User: Here are my two sequences. The target is the phosphate-specific transport system accessory protein PhoU from Eubacteriales, possibly just one domain of it.
Target: MRDKMQEQIMNINNMVTKMSSMVTEGIEMAFEAFENRDFVLAKEVLKRDLDINVVEEEIEDLCVKFAATQSPVASDLRRLITILKVVTDLERIGDYSCNIAEVVLEMGDTGKGLLVPRLKEMENEVKGMLKDSMAAYFDRNIELAKGTAGRDELVDDLYDDIYRYLLLSIKEEKADEDRIIGHILIGRYLERIADHATNICERLIFMQTGERMKF
Starting design, a 90-residue minibinder: PTVFEQFLAVQAEAEEVIREAEEGGGDKARAAATRKRLLQLGHDHAVEYEEAKADGSVSPEEVARLEAELKEIIRLKKTTVYLLHQVIKQ

Predicted complex (target, then binder):
Amino acid sequence: MRDKMQEQIMNINNMVTKMSSMVTEGIEMAFEAFENRDFVLAKEVLKRDLDINVVEEEIEDLCVKFAATQSPVASDLRRLITILKVVTDLERIGDYSCNIAEVVLEMGDTGKGLLVPRLKEMENEVKGMLKDSMAAYFDRNIELAKGTAGRDELVDDLYDDIYRYLLLSIKEEKADEDRIIGHILIGRYLERIADHATNICERLIFMQTGERMKF
Amino acid sequence: PTVFEQFLAVQAEAEEVIREAEEGGGDKARAAATRKRLLQLGHDHAVEYEEAKADGSVSPEEVARLEAELKEIIRLKKTTVYLLHQVIKQ
Repeated sequence: MRDKMQEQIMNINNMVTKMSSMVTEGIEMAFEAFENRDFVLAKEVLKRDLDINVVEEEIEDLCVKFAATQSPVASDLRRLITILKVVTDLERIGDYSCNIAEVVLEMGDTGKGLLVPRLKEMENEVKGMLKDSMAAYFDRNIELAKGTAGRDELVDDLYDDIYRYLLLSIKEEKADEDRIIGHILIGRYLERIADHATNICERLIFMQTGERMKF
Repeated sequence: PTVFEQFLAVQAEAEEVIREAEEGGGDKARAAATRKRLLQLGHDHAVEYEEAKADGSVSPEEVARLEAELKEIIRLKKTTVYLLHQVIKQ
């Protein structure tokens, strides 16, 4: 009984780790598709989202099975609820990667070769936040969670700087308008991904302390 | 009117266009024109701020006012550009 419970929990956590890796790779692929105007890669991101959704459903089914078959106590139920909320945040992050890929397809070759260096910095920070939020979650590291959630402010500042740069760079051409809008949208989706990484940190803190912190 | 006052007027129009689209009455041409105007006014204001900041004769109070206005423009446009984009796509 206790060994079966531990095995089921470990299997659920392995699937969450798999989902986290798939979601992180989705961000990387979407941003690479943007940087290179790689429409084939953008379409692959959209296809991969279906696989992420399948993994999400499998985790949910495993959680239901665990609750139905193991008579979990209150602490186990809190853990399951937290897992389901983390998985929801991961799925949302996957959706935002798809939104980035859709922007790439809509932009076409507009602004190809133009580099906005702070945008790459923003993407790196967001990926770091997701990676660190999941590490904090698995290691039950409240201090790492708090530190990671605090980095949302840096992401917001990067986006504001990018937005200001884009406003200053506007030319009166249609192609330039599409470039500006595309960068604004991609920045918004990266900011939303960071928001969900912050949510993961908050869910760990609540699971461990019972306190609902908002960052 | 100042650039910021013009921006607020166009922002209000954008909010109306978005609201109408949510009710099934989306006007793609109006959404596209409004988005373009918001981008133009945001550009004009950002230039005004940068010029005031670089001009040593502009008071610190005026520079601070322009900075606060630019922050508000950025805050409003993050969501508004996205929602207008959705209207244009539909």
What does the binding site look like?

Advisor: It is a mostly helical, greasy surface with charges around it. The target offers Leu166, Leu167, Leu168, Ile170, Ile180, Ile181, Ile184 and Leu185, along with the rings of Tyr159, Tyr163 and Tyr189. Asp156, Asp160 and Glu177 bring negative charge, Arg164 and Arg188 positive. In the starting model, the binder meets this surface with its helices 2 and 3, while helix 1 has no steady contact with the target. Everything here, structures and verdicts alike, is computed: designs are judged by scoring the interfaces of predicted structures, not by measuring binding.

User: Start with helix 2. Should I prioritize Val47Gln when choosing which binders to make?

Advisor: No, deprioritize it; predicted binding falls sharply. The starting design remains the running best. The binder's Val47 sits at the edge of the interface, only brushing the target's Leu168, and with Gln47 the model no longer places the binder with confidence. A likely reason is that a polar side chain is a poor neighbor for that leucine.

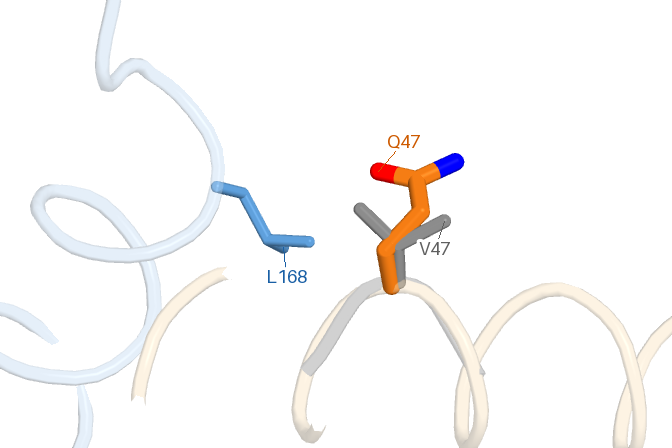
Val47Gln on the binder, old side chain gray and new one orange, laid onto the earlier pose beside the target's Leu168 in blue. These views use one predicted model apiece and draw its polar contacts as dashes; the text counts only contacts that most of the models share.

User: On helix 3, what's the verdict on Ile74Val?

Advisor: Unfavourable, with weaker predicted binding, so the starting design stays the running best. The binder's Ile74 packs against the ring of the target's Tyr163. Valine is just as nonpolar but smaller, and the prediction loses its confident placement. The lost bulk probably leaves Tyr163 less well covered.

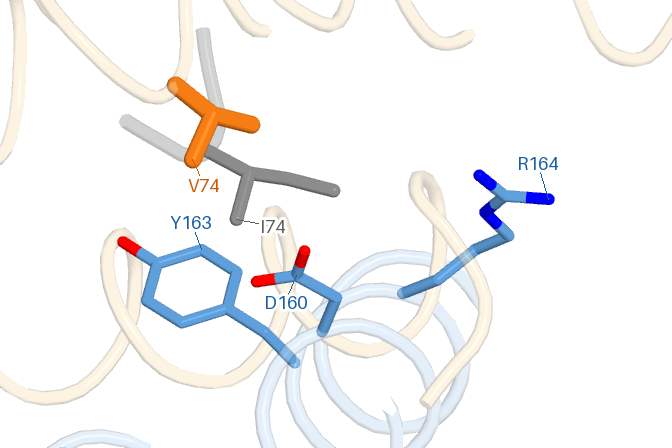
Ile74Val laid onto the earlier pose, with the target's Asp160, Tyr163 and Arg164.

User: Is Leu39Val, back on helix 2, an upgrade?

Advisor: No, a downgrade, and a large one by prediction; the starting design is still the running best. Leu39 of the binder rests on the target's Ile181. Val39 yields no dependable pose, perhaps because the shorter side chain fills less of this hydrophobic area.

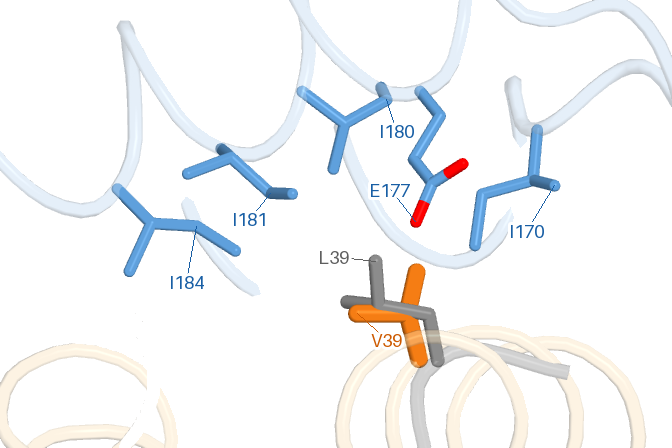
Leu39Val laid onto the earlier pose, with the target's Ile170, Glu177, Ile180, Ile181 and Ile184.

User: Would ordering a design with Arg35Lys, His43Leu and Lys78Ile together give me a better binder than I have now?

Advisor: No, a much worse binder is predicted, and the starting design is kept. In it, Arg35 lies against the target's Ile181. The side chain of His43 hydrogen-bonds to the backbone of Leu167 and touches Leu168 and Ile170. Lys78 packs on Tyr159 and Tyr163, forms a salt bridge with Asp160, and has a backbone hydrogen bond to Arg188. None of this is confidently retained. Leucine and isoleucine can't replace the side-chain hydrogen bond or the salt bridge, which may be part of the cause, but the three changes can't be separated.

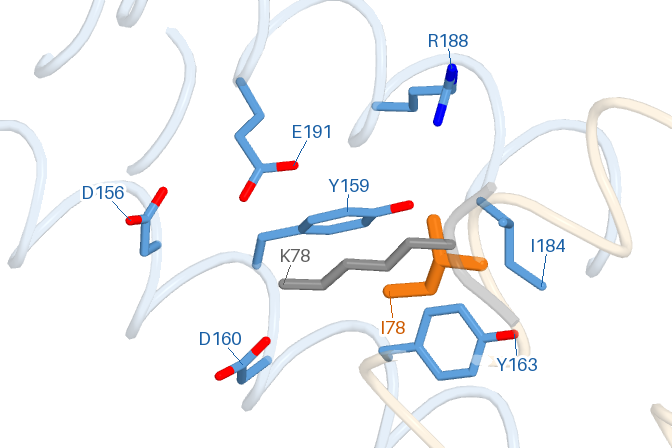
Lys78Ile laid onto the earlier pose, with the target's Asp156, Tyr159, Asp160, Tyr163, Ile184, Arg188 and Glu191.

User: Should I prioritize the gentler Lys78Arg, on its own?

Advisor: No, deprioritize it; predicted binding drops a long way, and the running best is unchanged. Arginine keeps the positive charge that Lys78 presents to the target's Asp160, yet the model loses its confident pose. Charge alone therefore doesn't seem to be enough. Arginine's bulkier end may suit the space between Tyr159, Tyr163 and Asp160 less well.

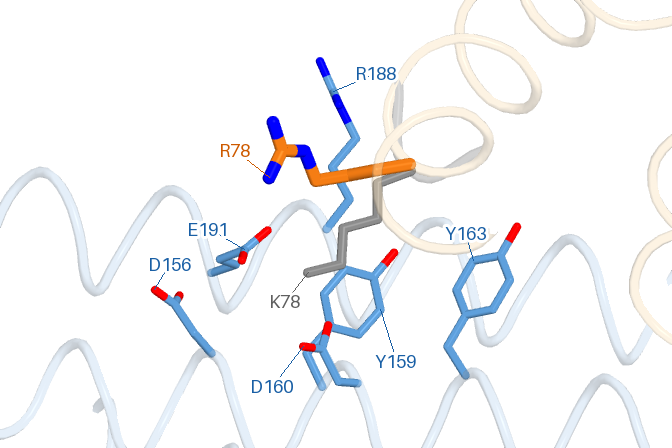
Lys78Arg laid onto the earlier pose, with the target's Asp156, Tyr159, Asp160, Tyr163, Arg188 and Glu191.

User: What's the verdict on Ala9Glu, over on helix 1?

Advisor: Favourable: predicted binding improves, and the design with Glu9 becomes the running best. Neither Ala9 nor Glu9 has a steady contact with the target, so the contacts don't explain the gain. It would be a mistake to credit Glu9 with a new interaction across the interface.

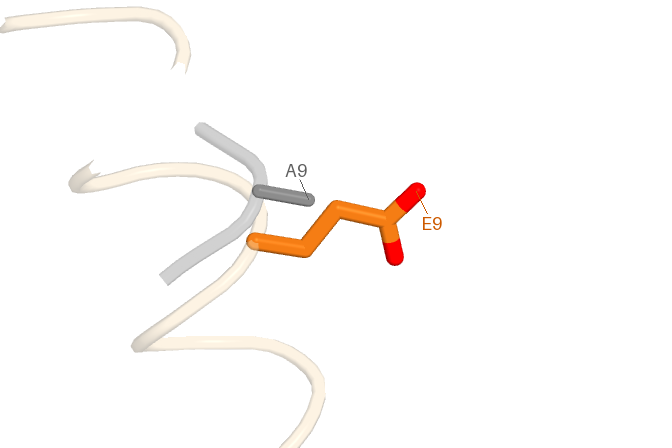
Ala9Glu on the binder's helix 1, with no target residue close enough to be drawn.

User: Building on Glu9, is the combination of His43Lys, Ala46Ile and Ile88Leu an upgrade?

Advisor: No, a downgrade, with much weaker predicted binding. The Glu9 design stays the running best. There, His43 makes its side-chain hydrogen bond to the backbone of the target's Leu167 and packs on Leu168 and Ile170, while the small Ala46 sits against Leu168. Ile88 has no steady contact with the target. The combined design has no trustworthy pose. Ile46 may be too bulky beside Leu168, but the test doesn't show which change does the damage.

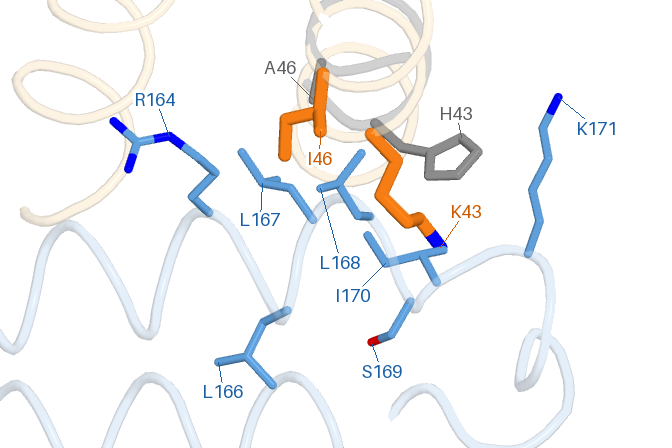
His43Lys and Ala46Ile laid onto the earlier pose, with target residues Arg164 and Leu166 to Lys171.

User: Would ordering Glu50Ala, Val81Ala and His85Gln in one design give me a better binder than I have now?

Advisor: No, a far worse binder by prediction, so the Glu9 design is kept. Its Glu50 packs on the target's Leu168, Val81 on Ile184, and His85 on Leu185. With all three replaced, the model can't settle on a pose. Two of the side chains become alanine, so lost contact area is a plausible factor, though no single change can be blamed.

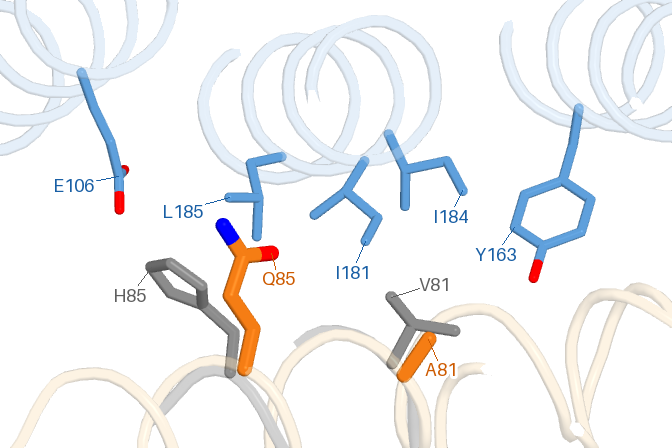
His85Gln and Val81Ala laid onto the earlier pose, with the target's Glu106, Tyr163, Ile181, Ile184 and Leu185.

User: Should I prioritize Glu15Gln on helix 1?

Advisor: No, deprioritize it; predicted binding falls heavily, and the Glu9 design remains the running best. Glu15 has no steady contact with the target, yet the confident pose disappears with Gln15. The change removes a negative charge, but nothing in the contacts says why that should matter here.

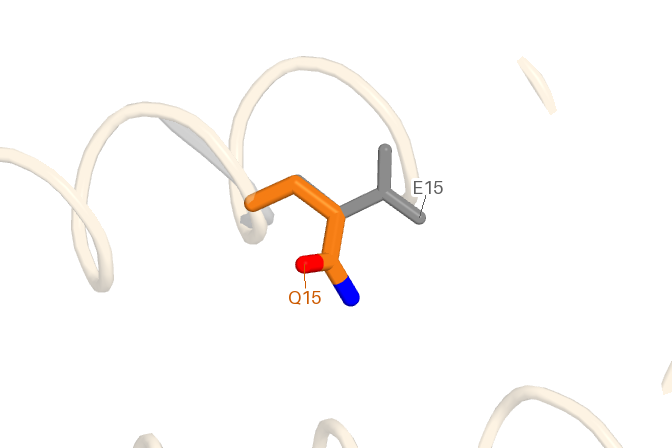
Glu15Gln laid onto the earlier pose, with no target residue close enough to be drawn.

User: What's the verdict on Leu39Gln, Val47Thr and Lys78Arg made together?

Advisor: Unfavourable, with much weaker predicted binding; the running best doesn't move. Leu39 packs on the target's Ile181, Val47 grazes Leu168, and Lys78 pairs with Asp160 while packing on Tyr159 and Tyr163. The new design has no reliable pose. Two changes put polar side chains near hydrophobic target residues, which probably hurts, and Lys78Arg was already unfavourable alone in the starting design. Their shares can't be divided.

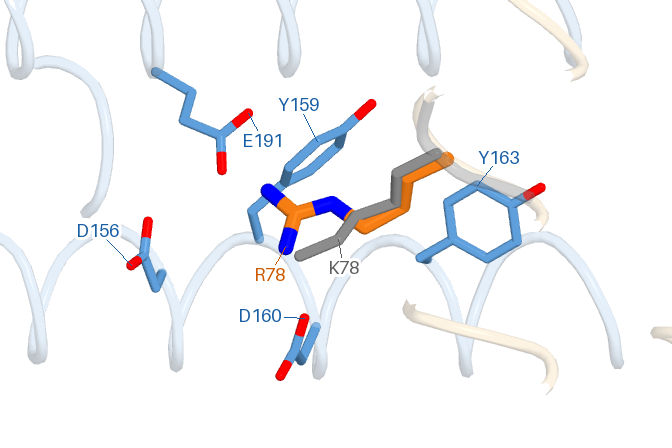
Lys78Arg laid onto the earlier pose, with the target's Asp156, Tyr159, Asp160, Tyr163 and Glu191.

User: Val47Gln was tested before Glu9 came in. Is it an upgrade now?

Advisor: No, still a downgrade, and again a large one in the predictions. The Glu9 design stays in front. Val47 has the same marginal contact with the target's Leu168 as before, and Gln47 again leaves the model without a confident pose. The repeat fits the earlier inference that this edge prefers a nonpolar side chain.

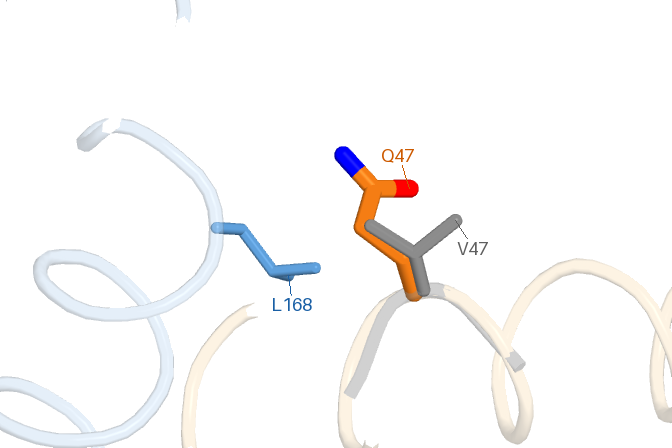
Val47Gln in the Glu9 design, laid onto the earlier pose beside the target's Leu168.

User: Would ordering Arg35Leu give me a better binder than I have now?

Advisor: No, a much worse binder is expected, and the Glu9 design is retained. Arg35 packs on the target's Ile181, so a greasy leucine might look like a natural partner. Even so, the confident pose is lost. The contacts don't show why; all that can be said is that leucine doesn't stand in for arginine here.

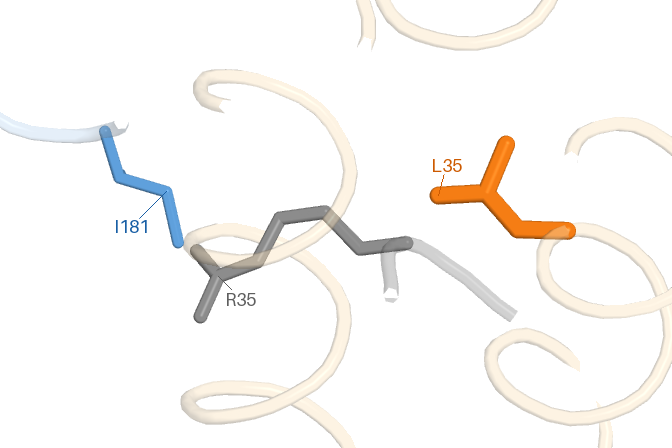
Arg35Leu laid onto the earlier pose beside the target's Ile181.

User: Should I prioritize a design that joins Leu39Phe, Lys77Leu and Val81Tyr?

Advisor: Yes, prioritize it; predicted binding rises by a wide margin, and this becomes the running best, with Glu9 still in place. Leu39 touched only the target's Ile181, whereas Phe39 packs on Tyr163, Leu166, Leu167, Ile170, Ile180 and Ile184. Lys77 packed on Tyr163; Leu77 keeps that contact, adds Leu167, and has a backbone hydrogen bond to Tyr163. Val81 met Ile184, and Tyr81 covers Ile181 as well. Larger or more hydrophobic side chains plausibly suit this greasy surface, but the gain belongs to the trio until a variant separates them.

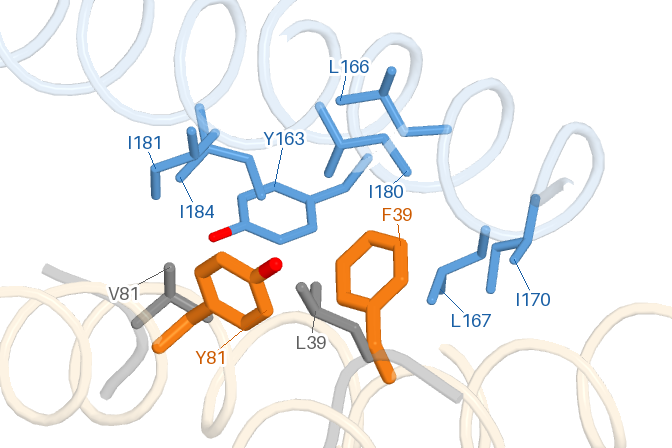
Leu39Phe and Val81Tyr, with the target's Tyr163, Leu166, Leu167, Ile170, Ile180, Ile181 and Ile184.

User: On that new running best, what's the verdict on Glu15Gln, Glu22Ala and Arg65Lys?

Advisor: Neutral. Predicted binding is about the same, so the Phe39, Leu77, Tyr81 design is kept. None of the three positions has a steady contact with the target before or after, which fits a small effect. Glu15Gln was very unfavourable alone in the earlier design, so its effect appears to depend on the rest of the binder, for reasons the contacts don't reveal.

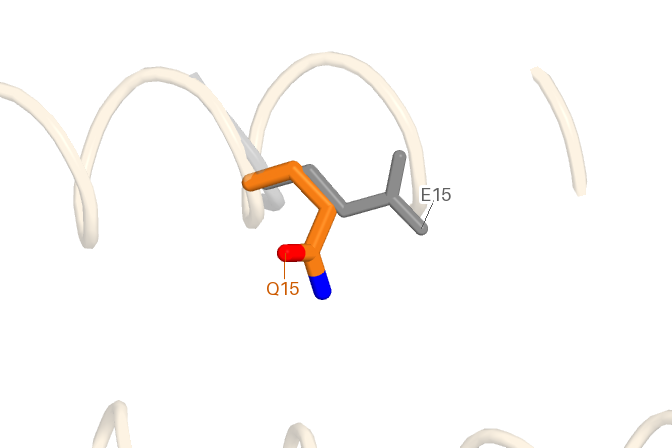
Glu15Gln on the binder's helix 1, with no target residue close enough to be drawn.

User: Is Phe39Leu with Val47Gln and Leu66Lys an upgrade?

Advisor: No, a severe downgrade by prediction, leaving the running best as it was. The binder is modelled in a different pose, where none of the three new side chains holds a steady contact with the target. Phe39's broad hydrophobic contact is gone, as is Val47's slight touch on Leu168; Leu66 had no steady contact to lose. Losing the aromatic ring and adding polar side chains may both contribute, but this design can't say how much.

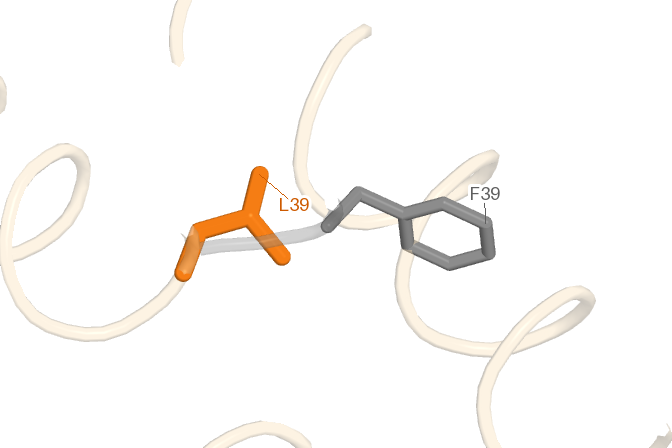
Phe39Leu, with the old binder laid onto the new pose and no target residue close enough to be drawn.

User: Would ordering Ile18Ala, Ser57Asn and Tyr81Val together give me a better binder than I have now?

Advisor: No, a far worse binder is predicted, and the running best stands. The pose changes again, and Tyr81's packing on the target's Ile181 and Ile184 is lost. Ile18 and Ser57 had no steady target contacts. The smaller Val81 offers less surface to those isoleucines, a possible cause, though the other two changes prevent a firm conclusion.

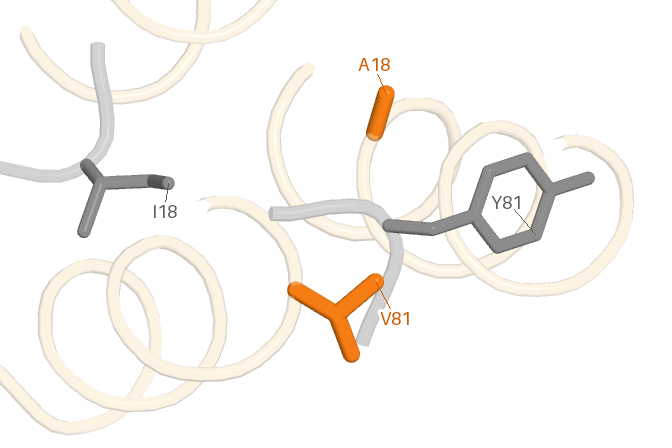
Tyr81Val and Ile18Ala, with the old binder laid onto the new pose and no target residue close enough to be drawn.

User: Should I prioritize Phe39Leu by itself?

Advisor: No, deprioritize it; predicted binding falls, and the running best is unchanged. The pose shifts, Leu39 packs only on the target's Ile170, and Ile74 loses its contact with Asp160. This isolates position 39: with Leu77 and Tyr81 present, phenylalanine is preferred to leucine, probably because its larger aromatic side chain covers more of the hydrophobic surface.

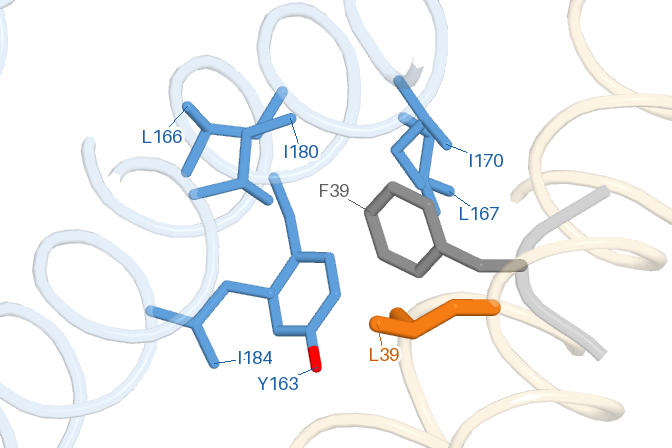
Phe39Leu, with the target's Tyr163, Leu166, Leu167, Ile170, Ile180 and Ile184.

User: Which design is the best overall?

Advisor: The one carrying Ala9Glu, Leu39Phe, Lys77Leu and Val81Tyr, predicted to bind far better than the starting design.
Best design: PTVFEQFLEVQAEAEEVIREAEEGGGDKARAAATRKRLFQLGHDHAVEYEEAKADGSVSPEEVARLEAELKEIIRLLKTTYYLLHQVIKQ

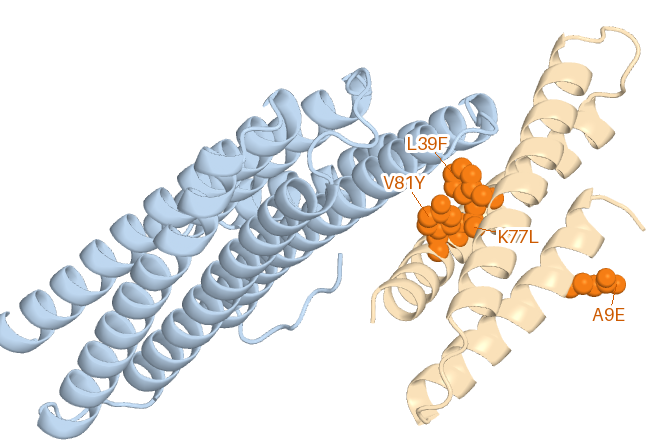
The whole complex, target pale blue and binder pale orange, with the side chains that differ from the start as orange spheres.

User: So what does this target want from a binder?

Advisor: The predictions favor broad hydrophobic cover with a few well-placed polar contacts. Position 39 carries much of the interface and wants a large aromatic; phenylalanine is favored over leucine, and valine did badly in the starting design. Leucine at 77 and tyrosine at 81 look favorable, but they arrived with Phe39, so their separate worth is unproven. Position 74 favors isoleucine over valine against Tyr163.

Keep lysine at 78, where it meets Asp160 between two tyrosines; arginine is disfavored despite its matching charge. Keep valine at 47, since glutamine there is repeatedly unfavourable. Arg35 is also best left alone, as leucine fails there. His43, with its hydrogen bond to Leu167, and the small Ala46 are sensible to keep, though they were only changed in groups. Lys36, which forms a salt bridge with Glu177 in the best model, was never tested.

Avoid trimming the hydrophobic contacts or placing polar side chains against the leucines and isoleucines. Away from the interface, be modest: Glu9 is favored and position 15 depends on context, and the contacts explain neither.